User: The target is an elongation factor 1-alpha C-terminal domain-related protein from Sphingobacterium: MLEAKNQGWRFPVQWVIRPQSADLHDYRGYAGRVLGEGLTVGEEVLVLPNGSRTRIKSIEFNGEQLQEAQNGSSVIVHLQDEIDISRGDYIISANHPARTEKSFEANISWFENKELDTSQIYLLQTHSKVSKIKIPEILFKYDIHNQEQLYNQSIGLNDIGRVVIKSADEIIFDKQNEFSENSRAIIIDPRTNLTVAAAIL

The starting antibody Fv is: VH: EVQLVESGGGLVQPGGSLRLSCAASGFTYSNNEMHWVRQAPGKGLEWVASIDTELDLTYYADSVKGRFTISADTSKNTAYLQMNSLRAEDTAVYYCARKEQRKNSGLRFTYWGQGTLVTVSS VL: DIQMTQSPSSLSASVGDRVTITCRASQSIYYVVAWYQQKPGKAPKLLIYSASTLQSGVPSRFSGSRSGTDFTLTISSLQPEDFATYYCQQSKYDPETFGEGTKVEIK

Backbone model:
């Protein structure tokens, strides 16, 4: 009997590995890096965003079979059932669901001299993919000197604030206090390709 | 000068269909976020639908989900509201509306069209 | 969905009176509230956004305030052109929602 996990784990799929032989189609491996406690052969998993459930069939590293993969391990996972899984999808521990949302709040730290433009397209980069976003509303800016929330303010260089993010894609994430390794992202200006902010989801 | 002009309203029988258009002009750059807000005779304002073609997002009020479809033609700076399976309670003036385009937010409908009347009656 | 409970539904007032209209949000929406004025046969007109910021061109007799989830529109000295219906609106959460409206009538 597998022991219950406290925090669980996340496995953002970095790429799908297909057999080199056409005779082995549908025998796929999913490459990624383990976040959180770690995963074990036979464990029930949830695939996001589609919501399918299955079990881990095998774990391999450098062609060798493993019974488990710990936090930070880069491994290939095979699943018992054939499920459509793409780059950017998540395999997660079944009893510790993550959030899947297109609209959410985030705390951001702004790194760019050019102020946040609420009408501009930005890119949000998470562990699994890069998505088009807008930041339509600044909810408040932190005033660290007075420990206050300032309303109706712009966000510029070195400011920290709370914003609304709307994404073209469903974003798979956890809140900082629930699963910190899957709660971080960066914001990129697609016109310059510069990182303009760090985000805590 | 920002202008929003609705068209396509009229009289239609229950179960029928209409397509509304909202032509926009006077914006600094192409922006494809458009909203429909309706007002039944003697009643308050009800938000109906919105589209953002930059993010490929559409939103609908529960009262119209599955019956109404919002779309846009960015080359014509025009949004459309396809209304199917119309009911008597859909009778209203339909406004298109757009939010202010600024660096600092403050989500609000600054720009409104004149409205187009849709009457659903036998 | 966020409910915006607006009160009163109507009121009668005289020119020069101070008029107060309230909206209560069913949950926290921060300051993401707008107020609109609508006259018969016309589209709504934006008065106030971000709970308390006056839209350009709107007379200073209009003001807005927030206390938690309670929002208030105040007209400090009612003028003849202010007889209209007023709506609050939240846009923090989808779907965006309006209050039921407050009709301000001549006493």
């Amino acid at each position: 009997m597998l022991e219950a996990k406290n925090q669980g784990w996340r496995f953002p799929v970095q790429w799908v590995i297909r057999p080199q032989s056409a005779d082995l189609h549908d025998y796929r491996g999913y490459a990624g890096r383990v976040l959180g406690e770690g995963l074990t052969v036979g464990e029930e998993v949830l695939v996001l965003p589609n919501g399918s459930r299955t079990r881990i069939k095998s774990i391999e590293f450098n062609g060798e079979q493993l019974q488990e993969a710990q936090n930070g391990s880069s491994v290939i996972v095979h699943l018992q059932d054939e499920i459509d899984i793409s780059r950017g999808d998540y395999i997660i521990s079944a009893n510790h669901p993550a959030r899947t949302e297109k609209s959410f709040e985030a705390n951001i730290s702004w790194f760019e001299n050019k102020e946040l433009d609420t009408s501009q397209i930005y890119l949000l980069q998470t562990h699994s993919k890069v998505s088009k976003i807008k930041i339509p509303e600044i909810l408040f800016k932190y005033d660290i000197h007075n420990q206050e929330q300032l309303y109706n303010q712009s966000i510029g260089l070195n400011d920290i604030g709370r914003v609304v993010i709307k994404s073209a894609d469903e974003i798979i994430f956890d809140k900082q206090n629930e699963f910190s390794e899957n709660s971080r992202a960066i914001i990129i200006d697609p016109r310059t390709n510069l990182t303009v902010a760090a985000a805590i989801l | 000068e920002v202008q929003l002009v609705e068209s396509g309203g009229g009289l239609v029988q229950p179960g029928g269909s209409l397509r509304l258009s909202c032509a926009a002009s006077g914006f600094t750059y192409s922006n494809n976020e458009m909203h429909w807000v309706r007002q039944a005779p003697g009643k308050g304002l009800e938000w109906v639908a919105s589209i953002d073609t930059e993010l490929d997002l559409t939103y609908y009020a529960d009262s119209v989900k599955g019956r109404f479809t919002i779309s846009a033609d960015t080359s014509k700076n025009t949004a459309y509201l396809q209304m199917n399976s119309l009911r008597a309670e859909d009778t209203a003036v339909y406004y298109c509306a757009r939010k202010e385009q600024r660096k600092n937010s403050g989500l609000r409908f600054t720009y409104w069209g004149q409205g187009t009347l849709v009457t659903v009656s036998s | 969905d966020i409910q915006m409970t607006q009160s009163p539904s109507s009121l009668s007032a005289s020119v020069g009176d101070r008029v107060t209209i309230t909206c209560r949000a069913s949950q926290s929406i921060y300051y993401v509230v707008a107020w609109y004025q609508q006259k018969p046969g016309k589209a709504p007109k934006l008065l106030i956004y971000s709970a308390s910021t006056l839209q350009s061109g709107v007379p200073s007799r209009f003001s807005g305030s927030r206390s938690g989830t309670d929002f208030t529109l105040t007209i400090s000295s009612l003028q003849p052109e202010d007889f209209a219906t007023y709506y609050c609106q939240q846009s923090k959460y989808d779907p965006e929602t309006f209050g039921e409206g407050t009709k301000v009538e001549i006493k």

Where do they meet?

Expert: On target strands and neighboring loops. The heavy chain (HC) sits over Ile121 and Lys132 through Lys134, and the light chain (LC) over Glu105 and Glu137 through Phe140. Numbering is sequential along each chain, and residues without HC or LC are the target's. All structures and outcomes here are computed predictions, not measurements.

User: Would valine in place of HC Leu55, asparagine in place of HC Tyr59 and valine in place of HC Leu107 help or hurt?

Expert: Hurt badly, the prediction says, and no reliable pose emerges. HC Leu55 normally nestles among Ile121, Lys132, Ile133, Lys134, Lys166 and Ala168. Valine may be too short there, though the other mutations could share the blame.

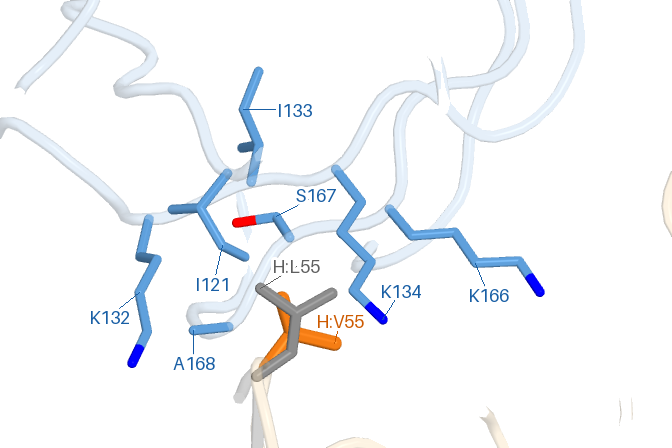
Valine in place of HC Leu55 near Ile121 and Lys134, with old side chains gray, new ones orange and target residues blue. Only one of the repeated predictions is pictured each time, with dashes for its possible hydrogen bonds; the text follows the consensus of the predictions, so the two can differ.

User: With leucine in place of LC Tyr93, does the binder hold on differently?

Expert: Yes, it is predicted to hold on better, and this becomes the parent sequence. The tyrosine only grazes Glu105, and leucine finds no lasting partner. LC Tyr30 gains a hydrogen bond to Glu105, while HC Ser105 loses one to Glu137. Removing the ring may let neighbors settle, but the contacts offer no clear explanation.

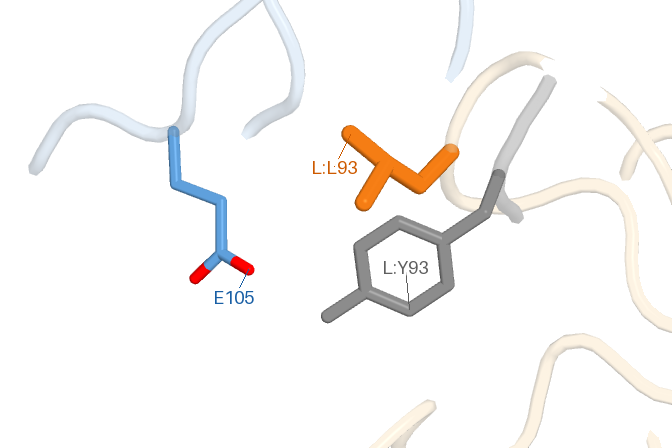
Leucine in place of LC Tyr93, beside Glu105.

User: Is it true that glutamine in place of HC Asn32, tyrosine in place of HC Arg102 and glycine in place of LC Ser50 leave binding unaffected?

Expert: Yes, essentially, in the prediction, so the parent sequence stays. HC 102 bonds to Thr118 through its backbone, which either residue can supply. HC 32 gives up a faint touch on Lys134, and LC Gly50 adds a backbone bond to Asn152.

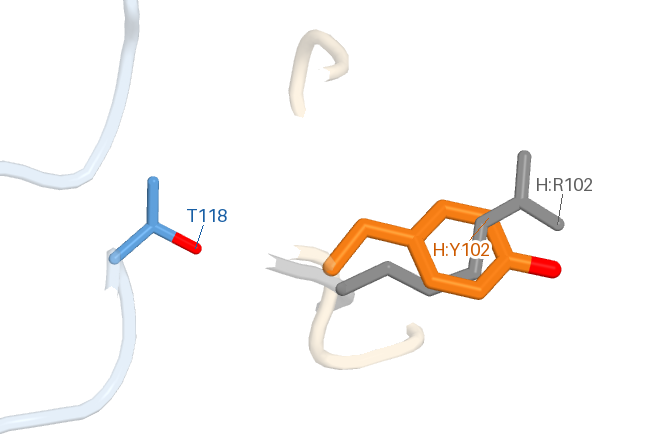
Tyrosine in place of HC Arg102, beside Thr118.

User: With arginine in place of HC Lys103, does it bind less or more avidly?

Expert: About equally, as modelled, and the mutation is not kept. Both positive side chains merely skim the loop around Leu116 and Thr118, so little seems to be at stake.

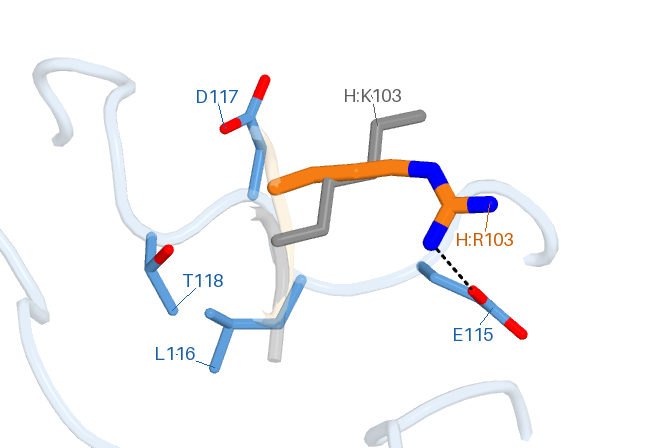
Arginine in place of HC Lys103, near Glu115 through Thr118.

User: Is binding lost with phenylalanine in place of HC Gly106, valine in place of HC Leu107 and leucine in place of LC Asp94?

Expert: Yes, predicted binding declines, so we keep the parent sequence. The new ring rests against Glu137 and Asn152, but HC 107 lets go of Pro136 and Glu137, and LC 94 loses its salt bridge to Lys166. Those losses may together outweigh the added packing.

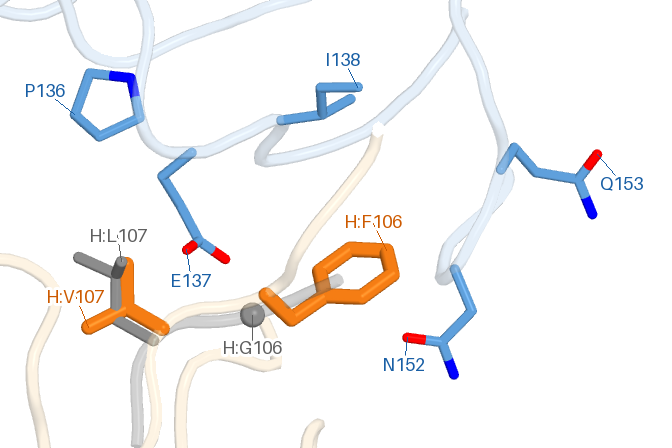
Phenylalanine in place of HC Gly106 and valine in place of HC Leu107, near Pro136, Glu137 and Asn152.

User: Would isoleucine in place of HC Leu55, alanine in place of HC Leu57 and arginine in place of HC Lys103 make a stronger or weaker candidate?

Expert: Stronger, by prediction, and all three enter the parent sequence. Isoleucine keeps most of leucine's contacts, and the arginine, neutral on its own earlier, now leans on Asp117. Alanine releases Lys102, perhaps making room, since HC Thr58 now bonds to that lysine and HC Tyr59 lies against it and Lys166.

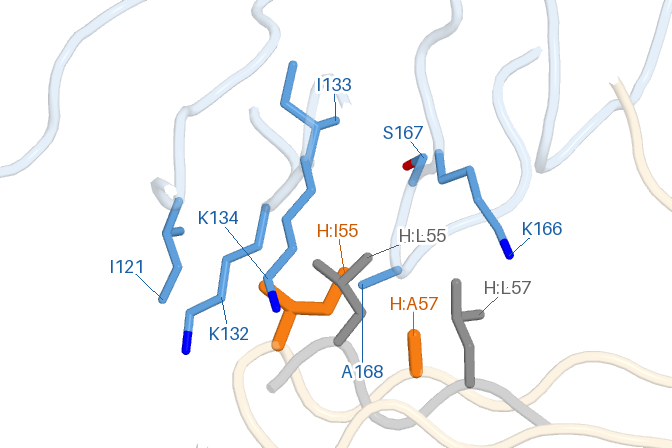
Isoleucine in place of HC Leu55 and alanine in place of HC Leu57, near Ile121, Lys134 and Ala168.

User: Would asparagine in place of HC Arg102, lysine in place of HC Arg103 and isoleucine in place of LC Asp94 help or hurt?

Expert: They are predicted to help, giving a new parent sequence. The restored lysine pairs with Glu115, while HC 102 still just brushes Thr118. Isoleucine trades the Lys166 salt bridge for packing against that lysine and keeps the backbone bond to Ser103. HC Asn104 and HC Ser105 gain bonds to Ile138 and Asn152. This step cannot separate the contributions.

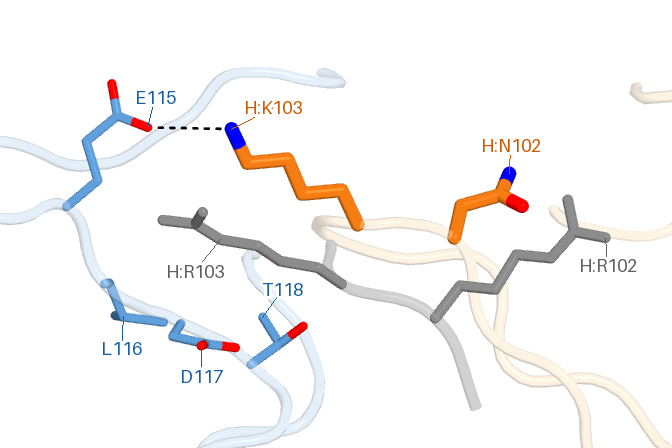
Asparagine in place of HC Arg102 and lysine in place of HC Arg103, near Glu115 and Thr118.

User: With arginine in place of HC Asp56, leucine in place of HC Asn104 and threonine in place of HC Ser105, does the hold change?

Expert: Not really in the prediction, and none is adopted. The Lys132 salt bridge and the hydrogen bonds to Gln153 and Asn152 disappear. Leucine keeps the backbone bond to Ile138 and spreads over Asn152 through Ser154, which, with new backbone bonds to Glu137, may compensate.

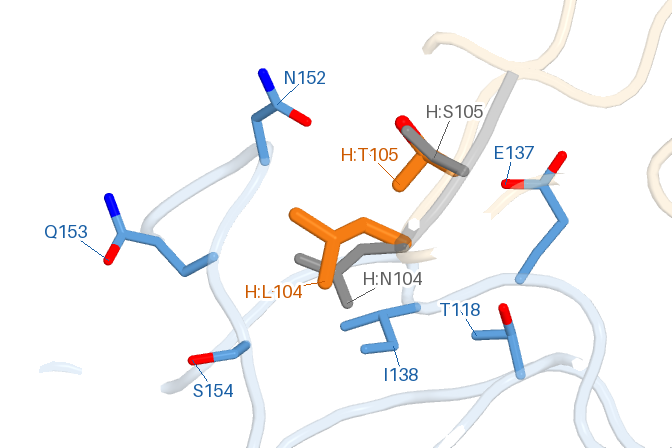
Leucine in place of HC Asn104 and threonine in place of HC Ser105, near Ile138 and Asn152 through Ser154.

User: Is binding unaffected by leucine in place of HC Asp52, isoleucine in place of LC Leu93 and arginine in place of LC Ile94?

Expert: No, predicted binding drops sharply, so the parent sequence stands. The antibody moves to another patch, around Val41 and Glu64 through Gln67. Leucine cannot replace the aspartate's salt bridge to Lys134, and arginine would bring positive charge near Lys166. Either could disfavor the original site.

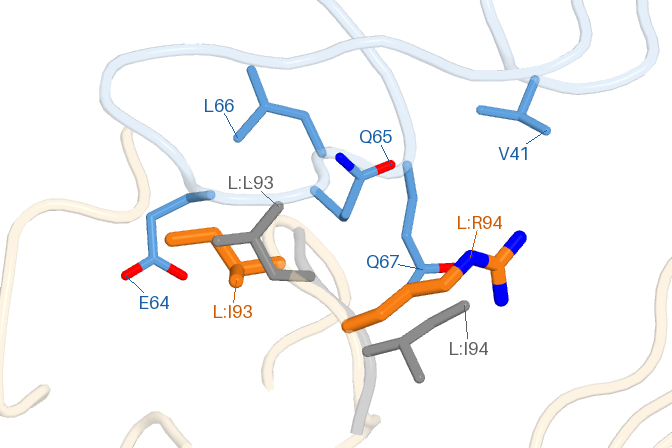
Isoleucine in place of LC Leu93 and arginine in place of LC Ile94, near Glu64 through Gln67, with the parent overlaid on the variant's pose.

User: Does it bind less or more avidly with methionine in place of HC Glu33, serine in place of LC Tyr30 and methionine in place of LC Leu93?

Expert: Less avidly, as computed, and these are set aside. HC 33 loses its salt bridge to Lys166. Serine still reaches Leu139 but lacks the tyrosine's hold on Phe140 and Arg162. LC Met93 adds Val164 to the Ser103 and Phe104 contacts leucine makes by now, apparently too little in return.

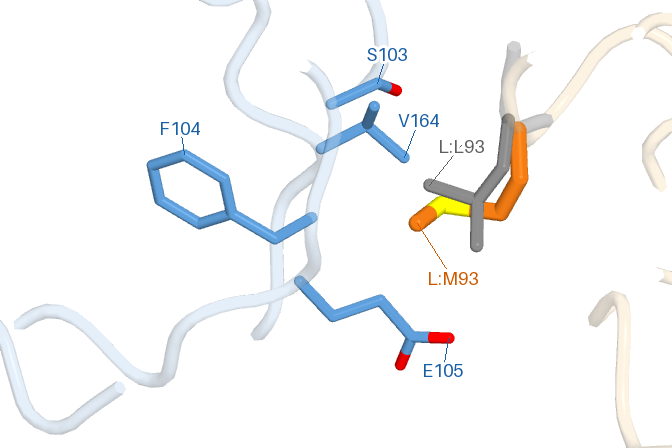
Methionine in place of LC Leu93, near Ser103, Phe104 and Val164.

User: Is binding lost with arginine in place of HC Tyr59, threonine in place of HC Ser105 and asparagine in place of HC Gly106?

Expert: Yes, predicted binding falls steeply, with no dependable pose, so the parent sequence remains. The tyrosine lies against Lys102 and Lys166, which could repel arginine. The threonine was tolerated earlier, so suspicion falls more on the other two mutations.

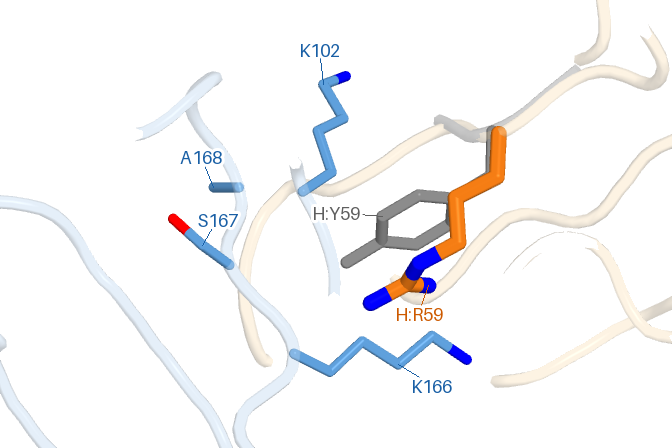
Arginine in place of HC Tyr59, overlaid on the parent's pose near Lys102 and Lys166.

User: Would glutamine in place of HC Asp52, serine in place of HC Asn104 and threonine in place of LC Lys92 make a stronger or weaker candidate?

Expert: Far weaker, the prediction suggests, and we discard it. No convincing pose appears. The mutations remove the charges that pair HC 52 with Lys134 and LC 92 with Glu105, and shorten the side chain reaching Gln153. Losing two salt bridges together is a plausible cause.

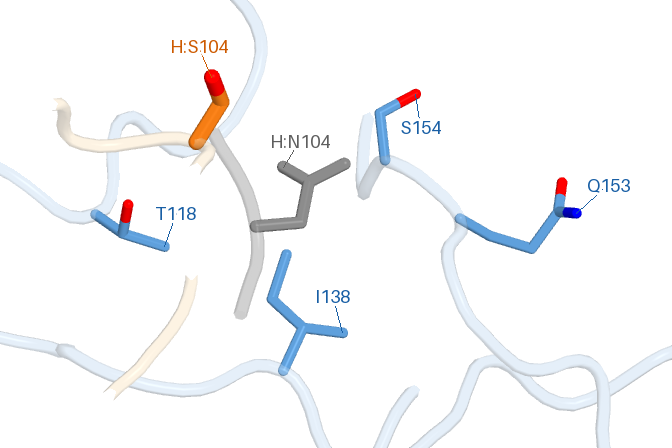
Serine in place of HC Asn104, overlaid on the parent's pose near Ile138 and Gln153.

User: Would threonine in place of HC Ala57, phenylalanine in place of HC Tyr59 and aspartate in place of LC Leu93 help or hurt?

Expert: Neither, really, in the prediction, so the parent sequence is unchanged. Phenylalanine still lies against both lysines, and threonine bonds to Lys102 and takes over the tyrosine's bond to Ser167. Aspartate sits near the like-charged Glu105, possibly cancelling any gain.

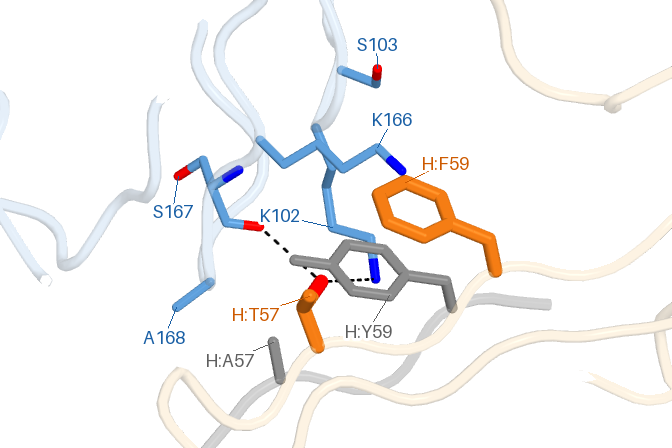
Threonine in place of HC Ala57 and phenylalanine in place of HC Tyr59, near Lys102, Lys166 and Ser167.

User: With histidine in place of HC Ile55, does it hold on differently?

Expert: Yes, it is predicted to lose its hold badly, with no trustworthy pose, and isoleucine stays. This lone mutation isolates the position. A rigid, polar ring probably fits poorly in the niche formed by Ile121 and Lys132 through Lys134.

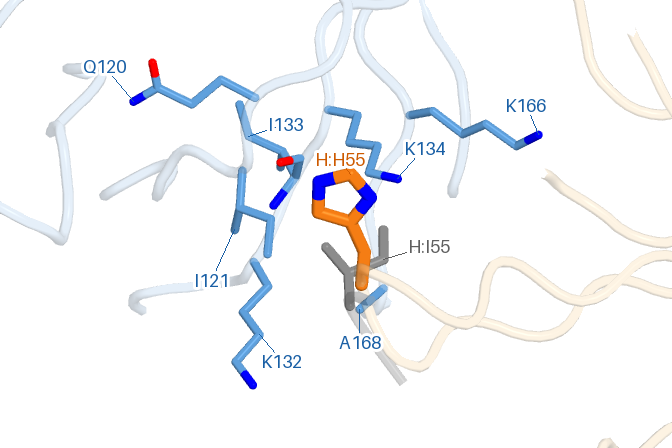
Histidine in place of HC Ile55, overlaid on the parent's pose near Ile121 and Lys132 through Lys134.

User: Is binding unaffected by alanine in place of HC Glu54, glycine in place of HC Asp56 and leucine in place of LC Lys92?

Expert: No, predicted binding collapses, leaving no credible pose, and the parent sequence is retained. The charges pairing with Lys134, Lys132 and Glu105 all go. The Lys132 bridge proved dispensable earlier, which points more toward the other two, or toward the new glycine's flexibility.

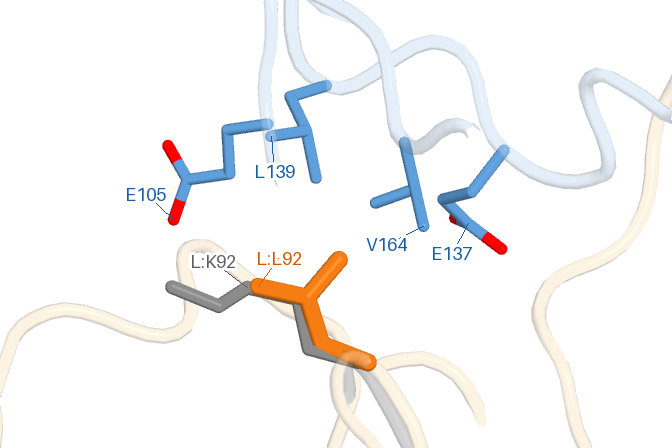
Leucine in place of LC Lys92, overlaid on the parent's pose near Glu105 and Leu139.

User: Which design is best overall, and what does this target want?

Expert: The best carries HC Ile55, HC Ala57, HC Asn102, LC Leu93 and LC Ile94, and is predicted to bind far better than the start: VH: EVQLVESGGGLVQPGGSLRLSCAASGFTYSNNEMHWVRQAPGKGLEWVASIDTEIDATYYADSVKGRFTISADTSKNTAYLQMNSLRAEDTAVYYCARKEQNKNSGLRFTYWGQGTLVTVSS VL: DIQMTQSPSSLSASVGDRVTITCRASQSIYYVVAWYQQKPGKAPKLLIYSASTLQSGVPSRFSGSRSGTDFTLTISSLQPEDFATYYCQQSKLIPETFGEGTKVEIK

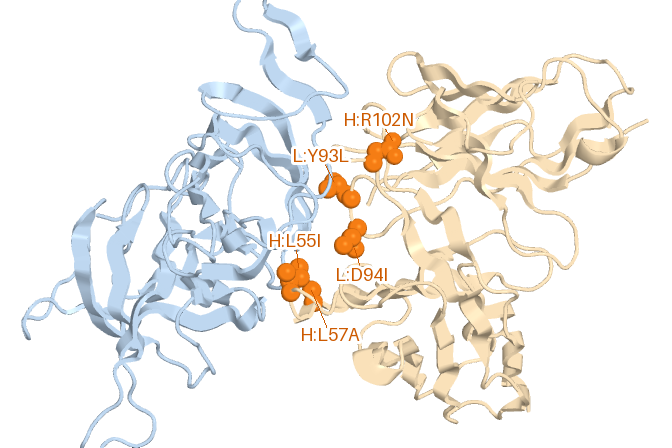
The final complex, with the target pale blue, the binder pale orange and side chains differing from the start as orange spheres.

The predictions favor isoleucine or leucine at HC 55, surrounded by acidic residues at HC 33, 52 and 54 facing Lys166 and Lys134. They favor an aromatic ring at HC 59, perhaps helped by a small residue at HC 57, and backbone bonding from HC 104 to Ile138. On the other chain they favor LC Tyr30 and LC Tyr31 over Leu139, LC Lys92 opposite Glu105, and aliphatic residues at LC 93 and 94. HC 102 and 103 appear tolerant.

Histidine at HC 55 is the clearest thing to avoid. On evidence from combined mutations only, the predictions also disfavor removing the charges that pair with Lys134 and Glu105, or placing arginine beside Lys166.